Mutations in a nanobody designed against Pseudomonas profilin

Target, Pseudomonas profilin: MSWQAYVDNNLVGTGFVSQGAILGLDGSTWASSPGLCIAPDQIKPVADGLAGILDLGELLKKGLTVNFKKYLVVSPPDSKIITGRGYGDGIVITKTKHSIIVGFHYDSMAPGKCASAVEKLADELIELGY

Starting nanobody, numbered sequentially along the chain: QVQLVESGGGLVQAGGSLKVSCAASGRTFSDLNFAWFRQAPGKEREFVSGINWLGSTHYADSVKGRFTISRDNTKNTVSLQMDSLKPEDTAVYYCAANDPDKVHIYEPEYLEYWGQGTQVTVSS

All structures and binding outcomes here are computed predictions, untested by experiment.

1. L54I changed a CDR2 leucine in the starting nanobody, which had no reliable pose from which to read contacts. The variant ranked better and became the current lead. Ile54 packed against target Trp30, His98 and Tyr130. Leucine and isoleucine are equally large, so the gain probably reflected how their shapes fitted this aromatic patch.

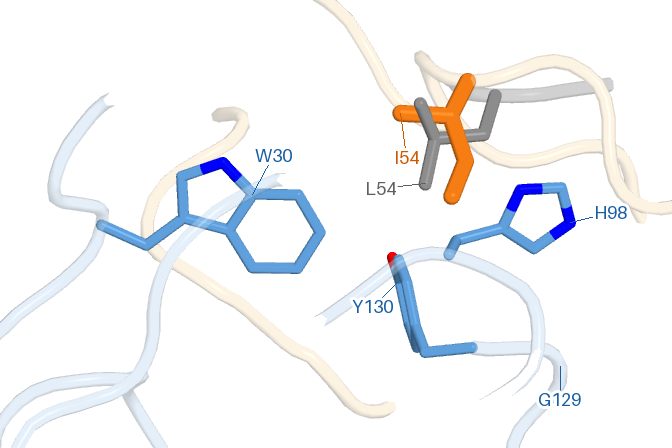
L54I beside target Trp30, His98, Gly129 and Tyr130, with the old side chain gray, the new one orange and target residues blue. The close-ups each come from a single predicted structure, whose polar contacts are dashed; a bond that most other predictions lack is treated as absent in the text.

2. Y106L replaced a CDR3 tyrosine that packed on target Leu128 and hydrogen-bonded to its backbone. Predicted affinity fell sharply, and the current lead was kept. The variant had no dependable pose. Leucine lacks tyrosine's reach and hydroxyl, which may have mattered with the rest of the loop as it then stood.

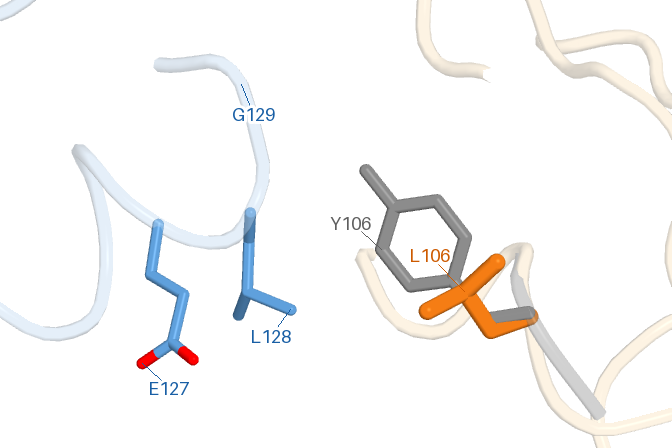
Y106L laid onto the earlier pose, near target Glu127, Leu128 and Gly129.

3. W53I/D101G/H104E altered CDR2 Trp53, which lay against target Trp30, and two CDR3 residues: Asp101, hydrogen-bonded backbone to backbone with target Trp3, and His104, resting on target Leu128. The variant ranked far worse and was dropped. It could not be placed with confidence. A lost aromatic ring, a more flexible backbone and a charge beside leucine were all possible causes.

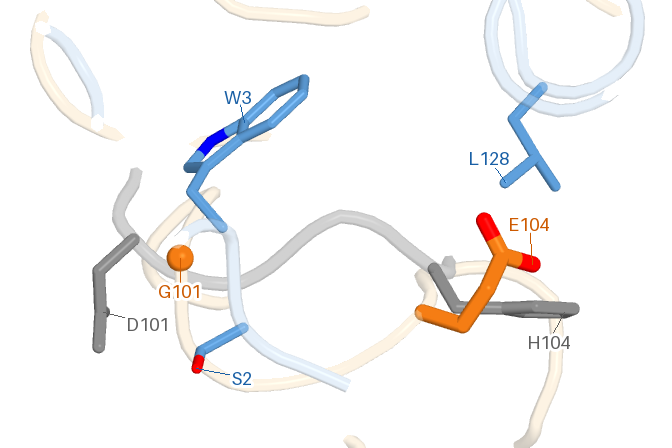
H104E and D101G laid onto the earlier pose, near target Ser2, Trp3 and Leu128.

4. N52E/H58T/D101H combined another Asp101 substitution with two in CDR2. Asn52 had hydrogen-bonded to the backbone of target Gly129 and packed on Tyr130, while His58 only grazed target residues 127–129. Predicted affinity dropped steeply, leaving the current lead in place. No reliable pose emerged. The longer, charged glutamate may have been unable to reproduce Asn52's bond, although its effect was not isolated.

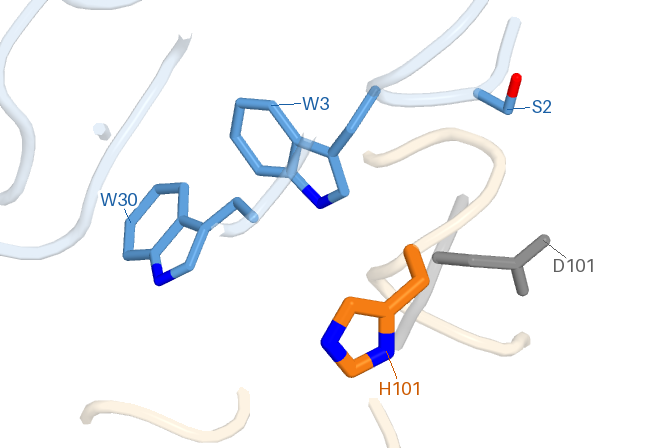
D101H laid onto the earlier pose, near target Ser2, Trp3 and Trp30.

5. S56N/D101V/Y110G changed CDR2 Ser56, which sat against target Gly129 and hydrogen-bonded to its backbone, along with Asp101 beside target Trp3 and CDR3 Tyr110, which brushed target Met1. This variant ranked much worse and was discarded. Its placement was uncertain. Asparagine may have crowded Gly129, or the other two mutations may have unsettled CDR3.

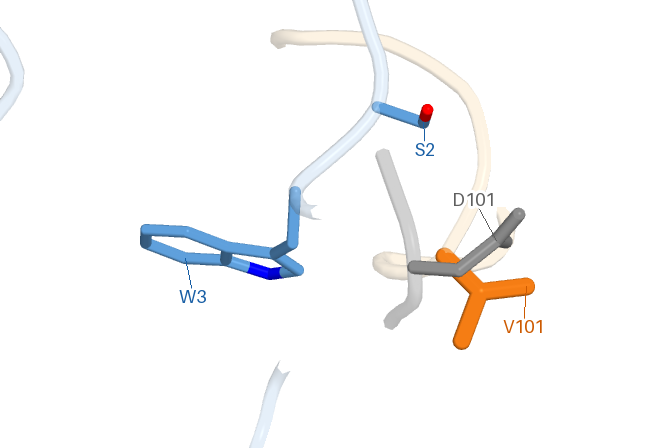
D101V laid onto the earlier pose, near target Ser2 and Trp3.

6. I54V/S56N/H104L replaced Ile54 on the target's aromatic patch, Ser56 at target Gly129 and His104 at target Leu128. A large fall in predicted affinity ruled the variant out. Again, no trustworthy pose was found. Valine, a carbon smaller than isoleucine, may have underfilled the patch, but the other mutations could equally have been responsible.

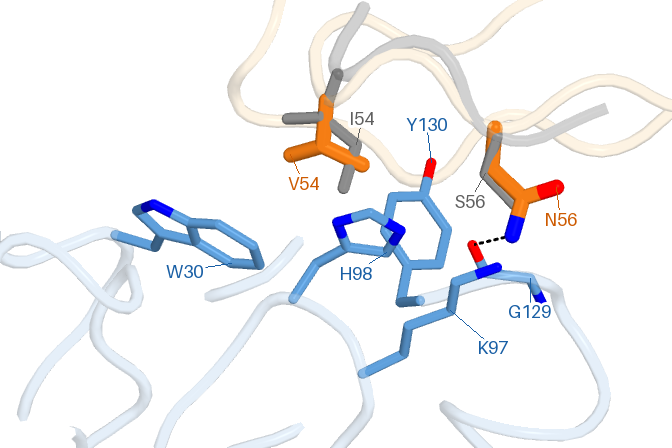
I54V and S56N near target Trp30, Lys97, His98, Gly129 and Tyr130.

7. D101L/V103F changed Asp101, at target Trp3, together with CDR3 Val103. The valine had shared a backbone hydrogen bond with target Met1 and nestled among Trp3, Tyr6, Leu128 and Tyr130. The variant ranked far below the current lead and was set aside. It lacked a credible pose, perhaps because phenylalanine was too bulky for that hydrophobic pocket, though D101L confounded the comparison.

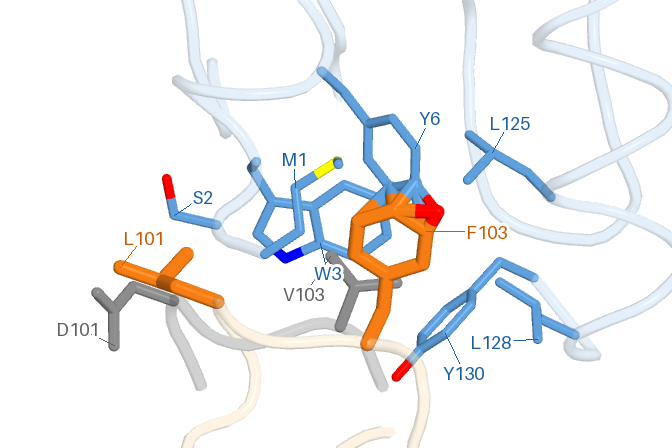
V103F and D101L near target Met1, Trp3, Tyr6, Leu128 and Tyr130.

8. P100K/V103P/Y106L altered CDR3 at Pro100, whose backbone hydrogen-bonded to target Trp3, at Val103 in the pocket, and at Tyr106 on target Leu128. Predicted affinity rose greatly, and all three mutations passed into the current lead. Lys100 kept the backbone bond. Pro103 packed on target Ser2, Trp3, Tyr6 and Tyr130 but lost the bond to Met1, as expected without a backbone NH. Leu106 made no consistent contact, and nanobody Trp53 gained packing on target Tyr130. Relocating the rigid proline may have shaped the loop to fit the pocket and made Tyr106 dispensable, but no single mutation could be credited.

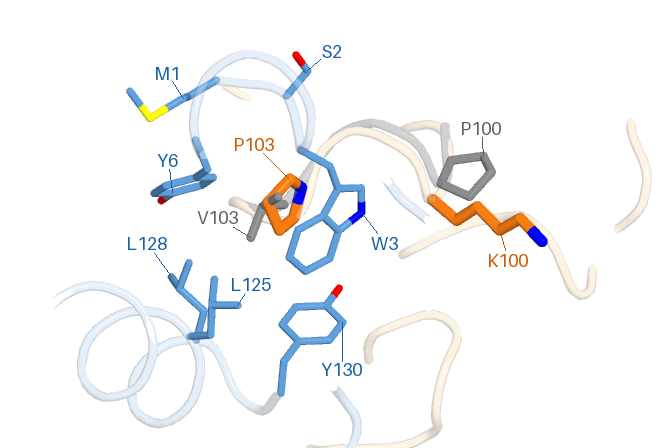
V103P and P100K near target Met1, Ser2, Trp3, Tyr6 and Tyr130.

9. W53L replaced the CDR2 tryptophan that lay against target Trp30 and Tyr130. Predicted affinity was essentially unchanged, and Trp53 was retained. Leu53 only skimmed Tyr130 and nanobody Ile54 lost its packing on Trp30, while nanobody Tyr110 settled against target Met1. The large ring therefore appeared nonessential in this background.

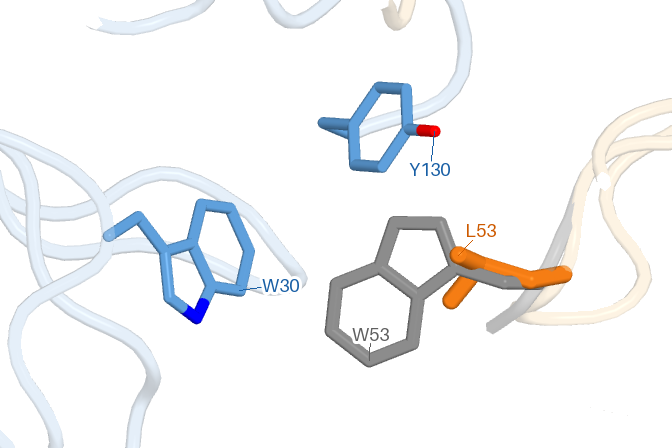
W53L beside target Trp30 and Tyr130.

10. D101L/P103I replaced Asp101, backbone-bonded to target Trp3, and Pro103 in the pocket. The variant ranked far worse and was not adopted. Yet Leu101 kept the backbone bond, and Ile103 kept proline's packing partners while adding target Leu128 and a backbone bond to Met1. Nanobody His58 also hydrogen-bonded to the Leu128 backbone. The contacts did not explain the decline; aspartate or proline may have been supporting the loop's shape.

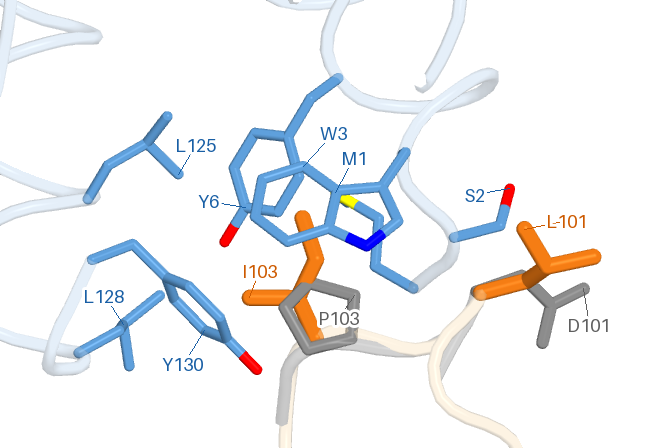
P103I and D101L near target Met1, Ser2, Trp3, Tyr6, Leu128 and Tyr130.

11. N52R/P103L changed Asn52, at target Gly129 and Tyr130, and Pro103, against target Ser2, Trp3, Tyr6 and Tyr130. Predicted affinity fell a long way, so the current lead stood. The variant had no well-defined pose. Both replacements were larger, and either could have crowded its site or disturbed its loop.

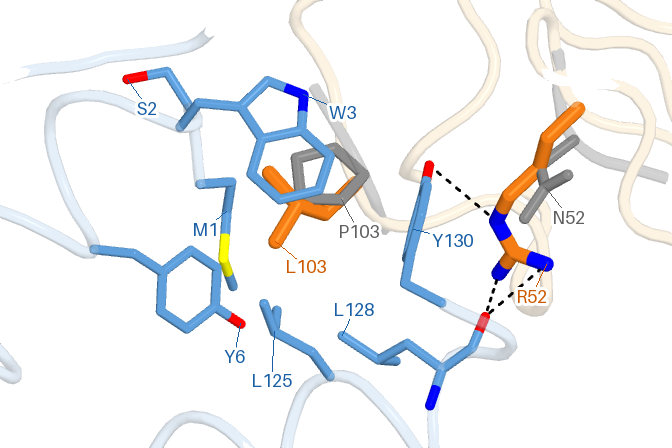
P103L and N52R, with target Met1, Trp3, Tyr6, Leu128 and Tyr130.

12. I54L/S56T restored the original leucine at the aromatic patch and replaced Ser56, which by then hydrogen-bonded to target His98 as well as the Gly129 backbone. The variant ranked worse and was dropped. Both new residues kept their predecessors' contacts, and nanobody His58 gained a bond to the backbone of target Leu128. A subtle preference for isoleucine's shape would agree with variant 1, although threonine's extra methyl may have contributed.

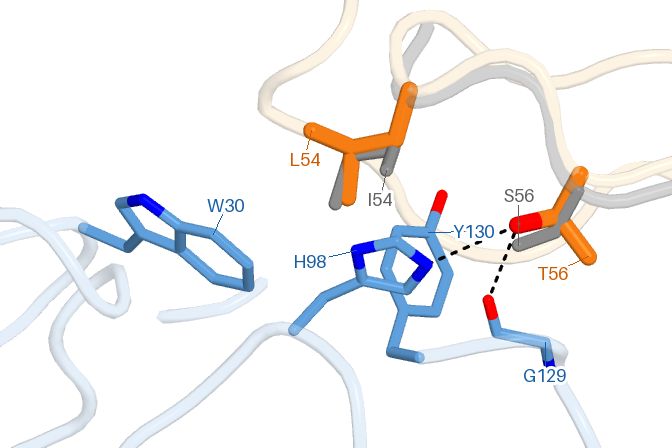
I54L and S56T beside target Trp30, His98, Gly129 and Tyr130.

13. H104Y replaced a histidine that, in the current lead, hydrogen-bonded to target Tyr6 and packed on Leu128. Predicted affinity fell, and histidine stayed. Tyr104 still packed on Leu128 but lost the hydrogen bond, while nanobody Tyr110 gained contact with target Met1. Histidine's compact ring probably placed a polar atom where tyrosine could not.

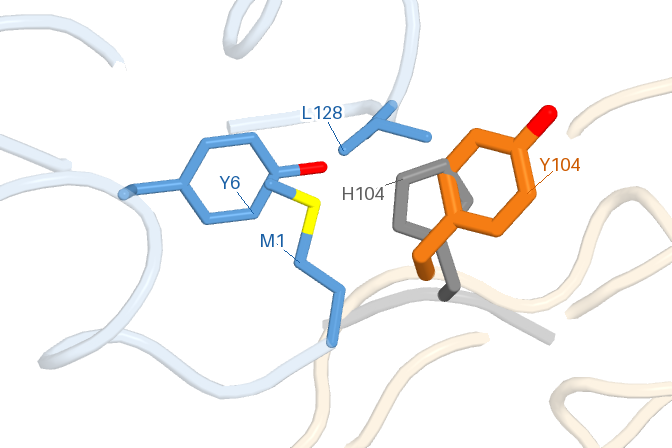
H104Y near target Met1, Tyr6 and Leu128.

14. K102I/P103S/H104K changed CDR3 Lys102, which lightly touched target Met1 and Ser2, plus Pro103 in the pocket and His104 at target Tyr6 and Leu128. The variant ranked much worse and was rejected. Ile102 remained peripheral, and Lys104 only brushed histidine's former partners. Ser103 packed on target Trp3 and Tyr6 and hydrogen-bonded to Met1, Tyr6 and Tyr130, while nanobody His58 bonded to the target's Leu128 backbone. These added polar contacts apparently could not make up for losing the proline and histidine rings.

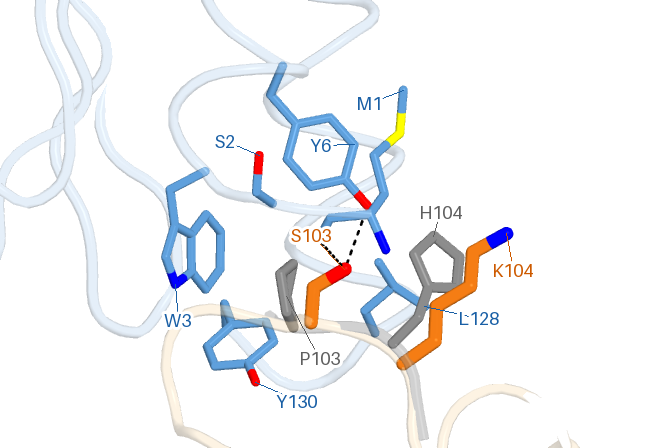
P103S and H104K near target Met1, Ser2, Trp3, Tyr6, Leu128 and Tyr130.

15. E107K/P108K replaced two CDR3 residues that had no persistent contact with the target. Predicted affinity rose, and the variant became the current lead. Neither lysine made steady contact either, so direct interactions did not account for the gain. Added positive charge or a freer backbone may have acted indirectly.

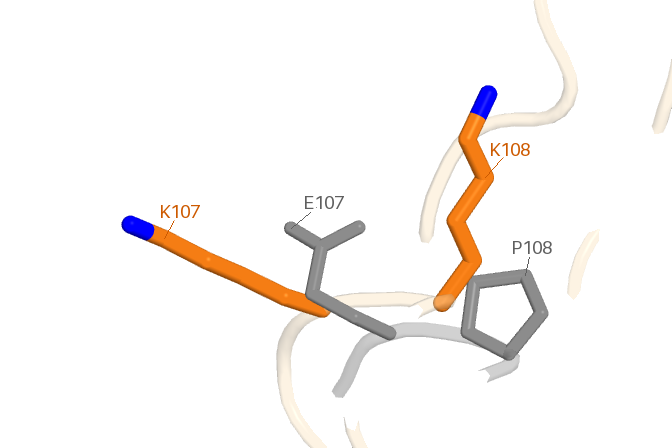
E107K and P108K, with no target residue near enough to be drawn.

Variant 15 was the best overall, carrying L54I/P100K/V103P/Y106L/E107K/P108K. It ranked far better than the start and had a confidently predicted interface. In this model, nanobody Leu106 packed on target Leu128, and His58 hydrogen-bonded to the backbone of target Glu127.

Final nanobody: QVQLVESGGGLVQAGGSLKVSCAASGRTFSDLNFAWFRQAPGKEREFVSGINWIGSTHYADSVKGRFTISRDNTKNTVSLQMDSLKPEDTAVYYCAANDKDKPHILKKEYLEYWGQGTQVTVSS

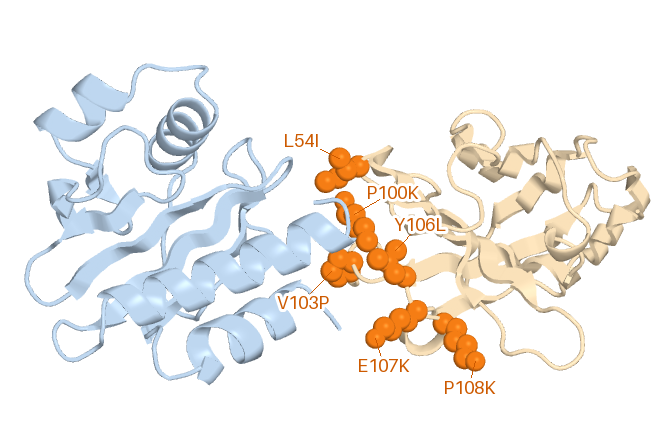
The final complex, with the target pale blue, the nanobody pale orange and side chains that differ from the start as orange spheres.

The predictions favored a binder that covers the target's two ends, around Trp3 and Tyr6 and from Glu127 to Tyr130, together with Trp30 and His98. In CDR2, they favored isoleucine at 54 against the aromatic patch, with the small polar Asn52 and Ser56 bonding to the target's Gly129 backbone; position 53 tolerated leucine. In CDR3, they favored backbone bonds from 100 and 101 to target Trp3, a compact proline at 103, histidine at 104 against target Leu128, and the lysine pair at 107 and 108.

The predictions argued against tyrosine at 104 and against removing Tyr106 without the accompanying changes at 100 and 103. Every variant that replaced Asn52, Ser56, Asp101 or Pro103 also ranked worse, though each carried other mutations. Additional contacts alone did not ensure higher predicted affinity.